The starting design was a 93-residue minibinder modelled against a response regulator transcription factor from Myxococcia, of which the sequence below may be a single domain. All structures and binding outcomes described here were computed, and experiments might show something different.

Target sequence: MIARVLVIDDDEYIRRALARSLTHAGFEVTTATGSTPAMELTHLFDLVVCDYNLGSDANGADVVRHFKAQYAGHIYCAVLSGEDDPMTRNECLAAGADDVFVKPASPRELKQRLLAAALELRSVAA

Starting binder sequence: SINNKQFEELVARLIKLAKKEKKGYDELSEKERKKAADKMGKEMGKIIREYFPDLPESMRPVIRERASDELLAKNEPDVEFLLVQFLSGLRNQ

Modelled complex:
Amino acid sequence: MIARVLVIDDDEYIRRALARSLTHAGFEVTTATGSTPAMELTHLFDLVVCDYNLGSDANGADVVRHFKAQYAGHIYCAVLSGEDDPMTRNECLAAGADDVFVKPASPRELKQRLLAAALELRSVAA
Amino acid sequence: SINNKQFEELVARLIKLAKKEKKGYDELSEKERKKAADKMGKEMGKIIREYFPDLPESMRPVIRERASDELLAKNEPDVEFLLVQFLSGLRNQ
């Protein structure tokens, strides 16, 4: 098991496919259908991958802000966005996002960034 | 009722197209990916209309589910992730 990843997306098919891709790569994956169920989880995670548009008042930037505050910044957060839009990117970065990926995201690039983040977290703990 | 053979041929063509696109997709810049994705979405839409010109909106999730199930059975989760992302834009158009 490389790291614990929380995948948050309200699109059932994207959520399932991403979870399968990351599980196949060796991550331990937990999924949530939206911001509220994600924020109610009490398990520990190393990494969060969150869709920007979750079909509710809270978006992916709000989710990032929540997890960054809860973990005192010791969590990697990436946002997946359907829009290549500087305002959305800046909002996510201001919330503390470590990366913003535009959908359709490259599975290889996403996995490479998650692996690098996981290794970085381990080196800090040593 | 929907012709199951034609539906399976549609799913197979969409999967084949996603596999072809994946080979170069990871090497593209983010801007190039956006263009490639827009082109791929239009091409997949044309193929769907070729098989089923009047496909009800309620059937779009069925296409994604069948394609996802086949790719799961073949253990190709990265192709699955790309394909479902390419198809997600069709729900909004």

The binder's fourth helix lay across a largely nonpolar patch formed by the target's I14, A17, L18, P107 and L110, with polar contacts around the edges. Its third helix reached the target's D11, Y13 and R20, while its second helix and the preceding loop met the stretch from V102 to E109. Each mutant carried one swap and was compared with the baseline, the best design up to that point.

## R to V at position 64

In the binder's third helix, R64 formed a salt bridge with the target's D11 and rested against Y13. The binder with valine here was predicted to roughly match the baseline, and the swap was not kept. V64 still touched Y13 but could not pair with D11, which suggested that this salt bridge contributed little.

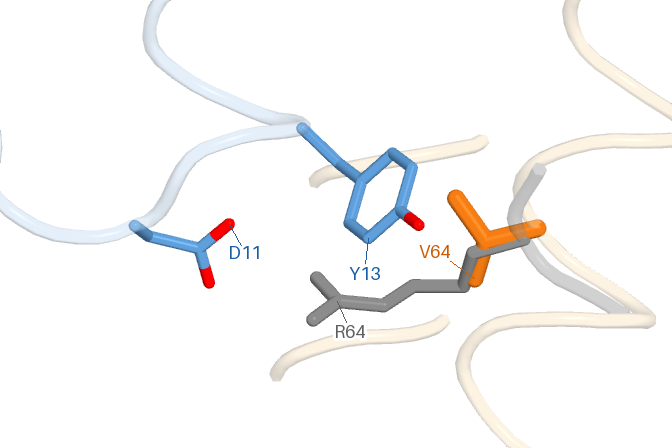
R to V at binder position 64 beside D11 and Y13, with the old side chain in gray, the new one in orange and target residues in blue. Only one of the repeated predictions is pictured each time, with dashes for its possible hydrogen bonds; the discussion ignores those that don't recur across predictions.

## Q to L at position 85

Q85, in the binder's fourth helix, lay against the target's I14 and P104 and hydrogen-bonded to the backbone of A105. With leucine, the binder was expected to bind far less avidly than the baseline, which was retained. L85 touched only I14, and the binder's E30 and R64 lost their salt bridges. Leucine has no side-chain amide to offer the target's backbone, a likely cause of the decline.

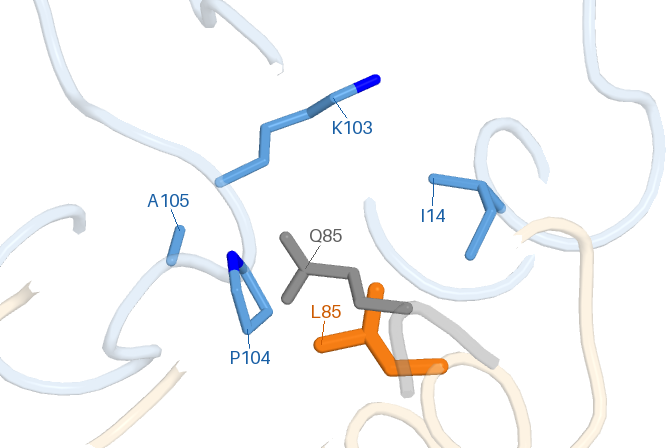
Q to L at position 85, with the target's I14, K103, P104 and A105.

## D to E at position 78

The binder's D78, early in the fourth helix, hydrogen-bonded to the target's S21, touched P107 and formed a salt bridge with K111. The sequence containing glutamate bound about as tightly in the model and was not adopted. E78 gave up those contacts and only grazed H24, while the binder's S68 and D69 gained contacts with the target's Y13. These gains, or the preserved negative charge, may have cushioned the loss.

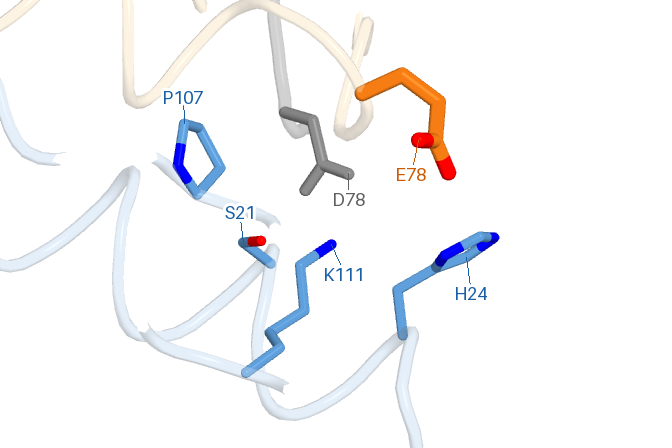
D to E at position 78, shown with the target's S21, H24, P107 and K111.

## E to V at position 27

E27, in a binder loop, formed a salt bridge with the target's R108. According to the prediction, valine made the binder no better or worse at holding the target, so the baseline stood. V27 scarcely reached R108, and neighbouring D26 lost its backbone hydrogen bond to that arginine. These links appeared dispensable, perhaps because water competes well for exposed polar groups.

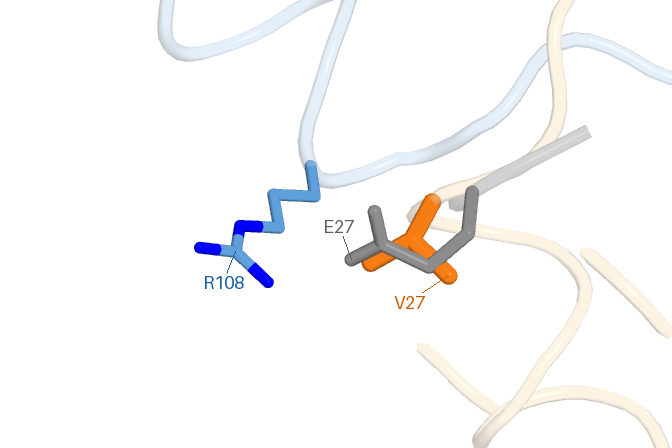
E to V at position 27, next to the target's R108.

## P to A at position 77

Near the start of the binder's fourth helix, P77 sat against the target's R20, S21 and H24. The alanine mutant was computed to be an improved binder and became the baseline. A77 touched only R20 and S21, and the whole binder shifted. Its N4, F7 and E8, in the first helix, now met the target's Y13, while its Y25 left P104 and its D26 lost a hydrogen bond to S106. Removing the rigid proline ring may have let the helix settle differently, so the gain could have come from the new pose as much as from alanine itself.

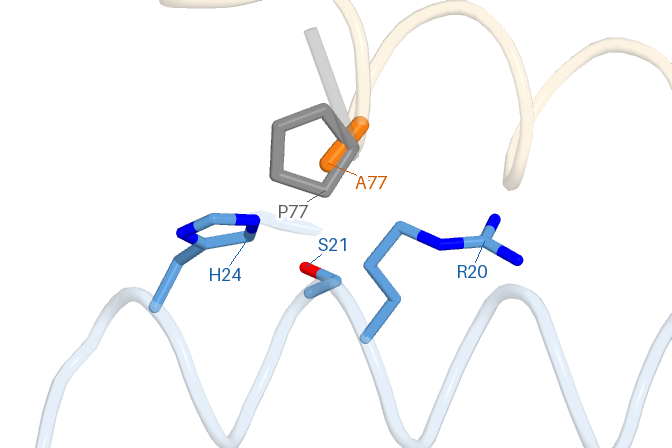
P to A at position 77, with the target's R20, S21 and H24.

## E to K at position 8

In the new pose, E8 of the binder's first helix leaned on the target's Y13 and hydrogen-bonded to it. The lysine mutant's predicted binding fell far below the baseline, and it was discarded. K8 stayed against the tyrosine but made no hydrogen bond. A carboxylate can accept a bond from the tyrosine hydroxyl, whereas a charged amine cannot, although the charge reversal may also have mattered.

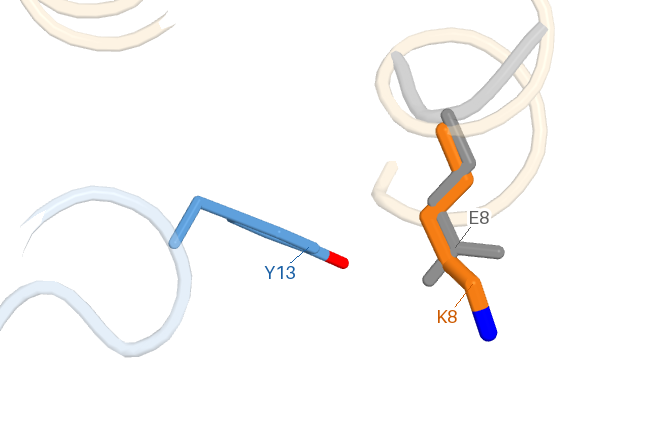
E to K at position 8, beside the target's Y13.

## F to Y at position 81

The binder's F81, in the middle of the fourth helix, filled the nonpolar patch of the target's A17, L18, P107 and L110. The binder with tyrosine was predicted to be about level with the baseline, which remained in place. Y81 kept all of these contacts except L110. The shared aromatic ring probably did the work, with the added hydroxyl bringing no evident benefit.

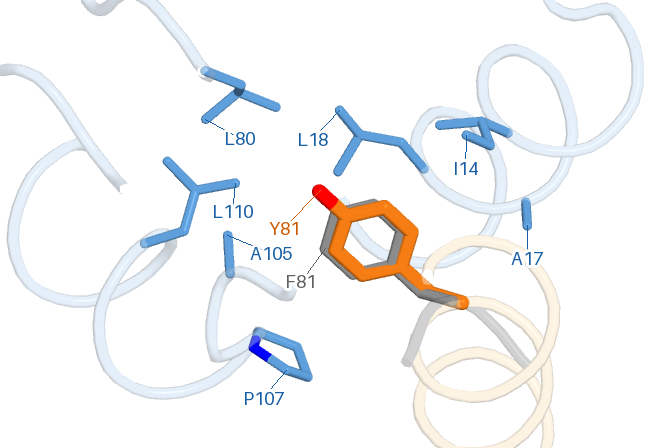
F to Y at position 81, among target residues including A17, L18, P107 and L110.

## Q to K at position 85

In the current baseline, the binder's Q85 touched the target's I14, K103, P104 and A105 and still hydrogen-bonded to the A105 backbone. With lysine, the binder was expected to bind much less avidly, and the swap was dropped. K85 reached I14 and K103 but lacked the backbone bond, as leucine had. Its positive charge also lay close to K103, probably adding repulsion.

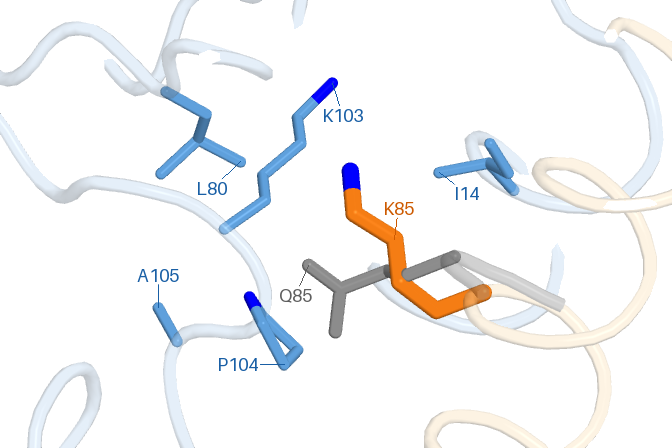
K replacing Q at position 85, near the target's I14, K103, P104 and A105.

## F to S at position 7

F7, in the binder's first helix, rested on the target's Y13. The sequence containing serine bound far more loosely in the model and was set aside. S7 made no lasting contact with the target. Serine was presumably too small to replace the ring against Y13, and losing a large hydrophobic residue may also have weakened the binder's own packing.

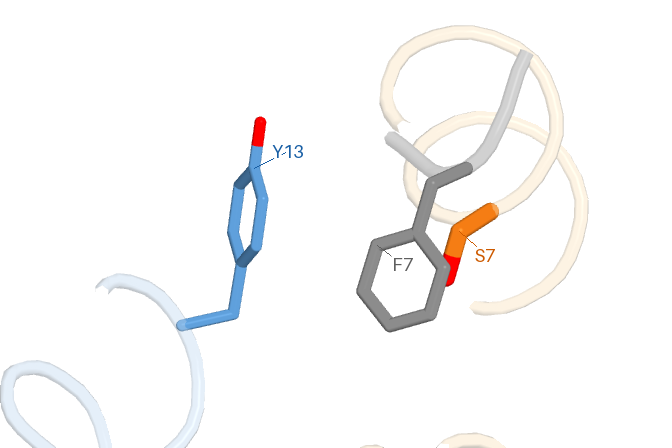
F to S at position 7, alongside the target's Y13.

## Q to I at position 85

This mutant replaced the binder's Q85, which bridged the target's I14 and the loop from K103 to A105. According to the prediction, isoleucine made the binder much worse at holding the target, so glutamine stayed. I85 touched only K103 and P104. Leucine, lysine and isoleucine had all lost the hydrogen bond to the A105 backbone, making that loss the simplest common explanation.

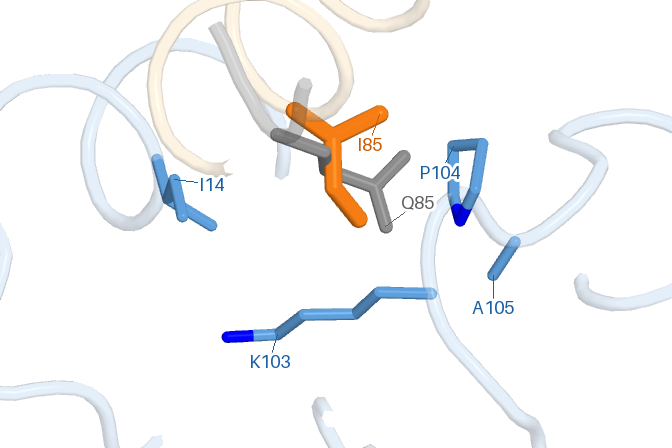
Q to I at position 85, with the target's I14, K103, P104 and A105.

## V to M at position 84

V84, on the binder's fourth helix, made nonpolar contacts with the target's Y13 and I14. The methionine mutant was computed to be a roughly equivalent binder and was not carried forward. M84 additionally reached A17, but the binder's Q85 lost touch with I14. The site seemed to accept a longer hydrophobic side chain without rewarding it.

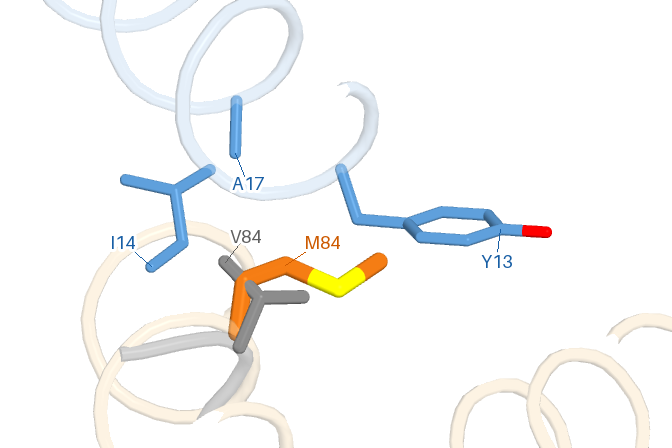
V to M at position 84, against the target's Y13, I14 and A17.

## D to I at position 78

The binder's D78 still linked the target's S21 and K111 while touching P107. The isoleucine mutant's predicted binding fell well short of the baseline, which was kept. I78 contacted only P107, and the binder's R66 and Q85 also lost contacts. Unlike glutamate, which had been tolerated in the earlier pose, isoleucine removed the negative charge near K111, and this may explain the difference.

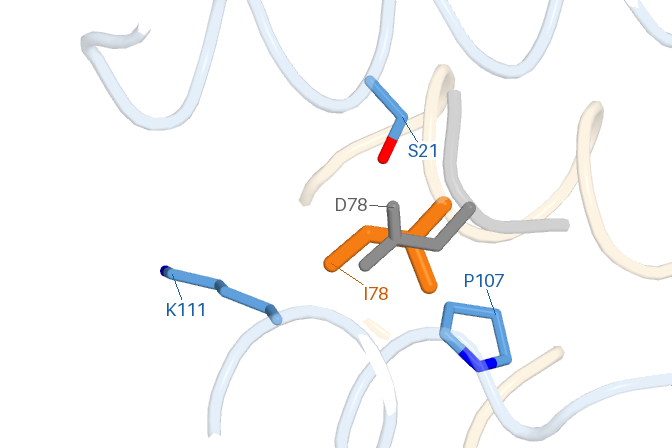
D to I at position 78, near the target's S21, P107 and K111.

## E to G at position 80

In the binder's fourth helix, E80 touched the target's A17 and formed a salt bridge with R20. The binder with glycine was predicted to perform much like the baseline, and the swap was not retained. G80 only brushed A17, which the binder's V84 now reached. The salt bridge with R20 therefore seemed to add little.

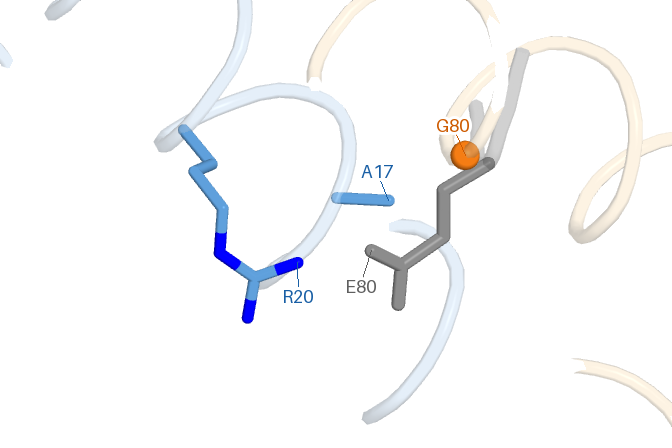
E to G at position 80, with the target's A17 and R20.

## K to D at position 74

K74, in the loop before the binder's fourth helix, had no stable contact with the target. With aspartate, the binder was expected to bind more avidly, and this mutant became the baseline. D74 formed a salt bridge with the target's R108, and the backbone of the binder's L72 gained a hydrogen bond to the same arginine. The swap probably helped by turning a like charge into a complementary one beside a basic part of the target.

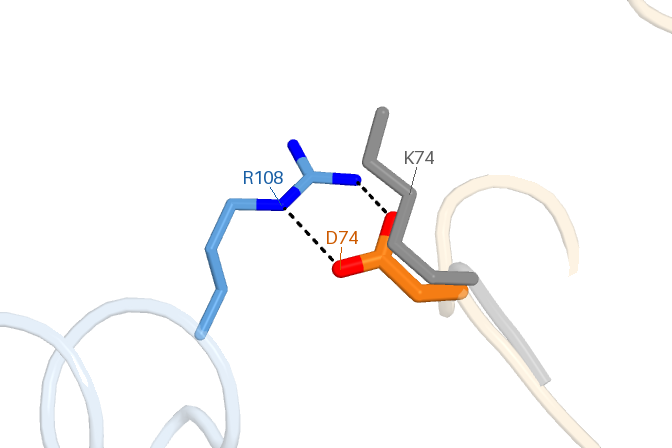
K to D at position 74, facing the target's R108.

## S to Q at position 88

Late in the binder's fourth helix, S88 hydrogen-bonded to the target's D11. The sequence containing glutamine bound with essentially unchanged tightness in the model, leaving the baseline as it was. Q88 preserved the bond and also packed against D11 and I14. Either side chain can donate a hydrogen bond to the carboxylate, and the extra contact apparently counted for little.

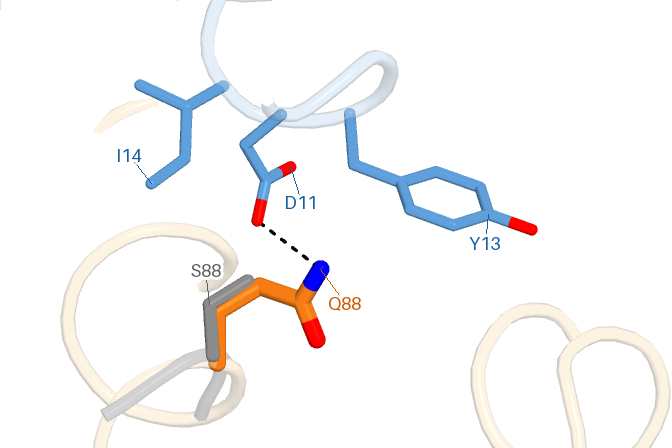
S to Q at position 88, shown with the target's D11, Y13 and I14.

## A to I at position 77

The binder's A77 lay against the target's R20 and S21. According to the prediction, isoleucine made the binder worse at holding the target, so alanine was kept. I77 also reached H24, as proline once had, while the binder's L72 lost its hydrogen bond to R108 and its E80 moved off A17. Both proline and isoleucine had fared worse than alanine, suggesting that a small side chain let the helix sit better.

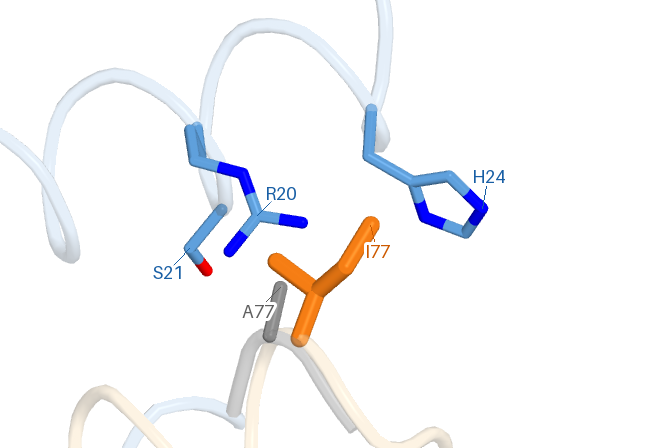
A to I at position 77, beside the target's R20, S21 and H24.

## R to E at position 66

R66, in the binder's third helix, lay against the target's P104. The glutamate mutant was computed to be an impaired binder and was not adopted. E66 had no persistent target contact, and the binder's L72 lost its bond to R108, although its E70 gained contacts with S106 and P107. Glutamate may have been too short to cover P104, but an effect of the reversed charge could not be excluded.

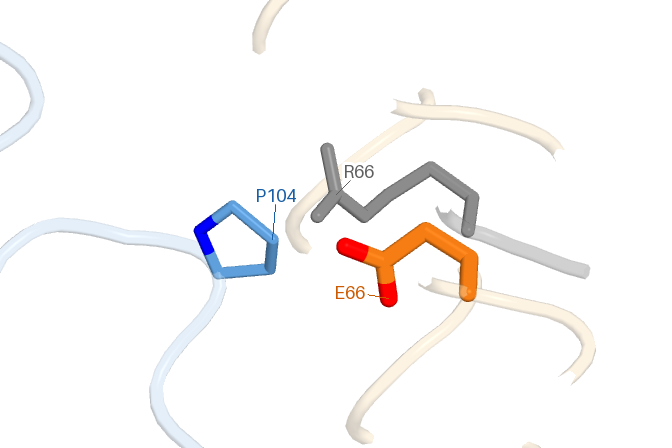
R to E at position 66, near the target's P104.

## D to W at position 78

Here the swap removed the binder's D78, with its hydrogen bond to the target's S21, contact with P107 and salt bridge to K111. The tryptophan mutant's predicted binding lagged far behind the baseline, and aspartate was retained. W78 spread over L18, S21, L22, P107 and K111, and its backbone hydrogen-bonded to S21. However, the K111 salt bridge was gone, as were the bonds from the binder's L72 and D74 to R108. As with isoleucine, nonpolar contact seemed a poor substitute for the acid, and the bulky ring may also have displaced the nearby loop.

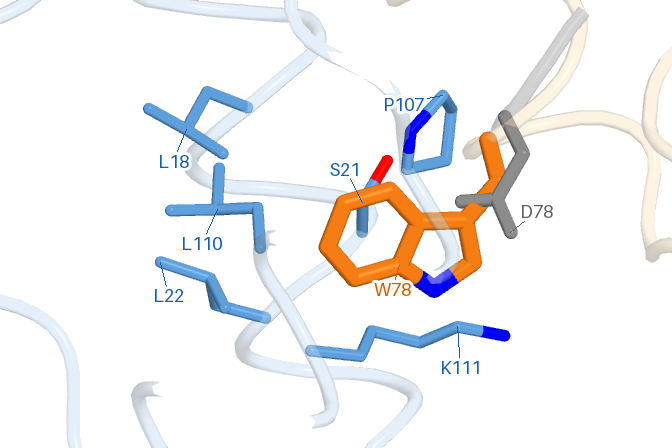
D to W at position 78, among the target's L18, S21, L22, P107, L110 and K111.

## The final design and the target's preferences

The best design carried two swaps, P to A at position 77 and K to D at position 74. It was predicted to bind far better than the starting design, and its interface was modelled with confidence.

Final binder sequence: SINNKQFEELVARLIKLAKKEKKGYDELSEKERKKAADKMGKEMGKIIREYFPDLPESMRPVIRERASDELLADNEADVEFLLVQFLSGLRNQ

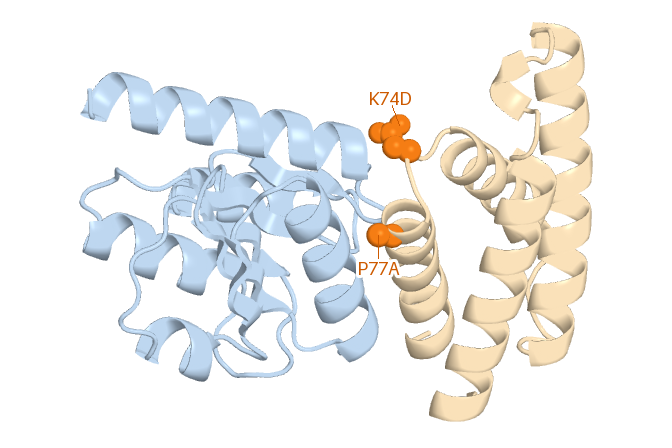
The final complex, with the target in pale blue, the binder in pale orange and the side chains that differ from the start as orange spheres.

The predictions favored a binder whose fourth helix covered the target's nonpolar patch and was secured by particular polar contacts. Glutamine at binder position 85, bonded to the target's A105 backbone, was preferred to every replacement tried. The patch itself accepted either aromatic residue tested at 81 and either valine or methionine at 84. The target's Y13 was best served by phenylalanine at 7 and a hydrogen-bond acceptor, glutamate, at 8. Acidic residues at 74 and 78 suited the basic surface around the target's R108 and K111. A small residue was favored at 77, arginine was preferred to glutamate at 66 beside the target's P104, and serine or glutamine served at 88 opposite its D11.

The predictions disfavored hydrophobic replacements at binder positions 78 and 85, lysine at 8 or 85, a small polar residue at 7 and added bulk at 77. The salt bridges from positions 27 and 64 in the starting pose, and from 80 in the later one, could each be removed at little predicted cost. Larger side chains that simply touched more of the target brought no predicted gain.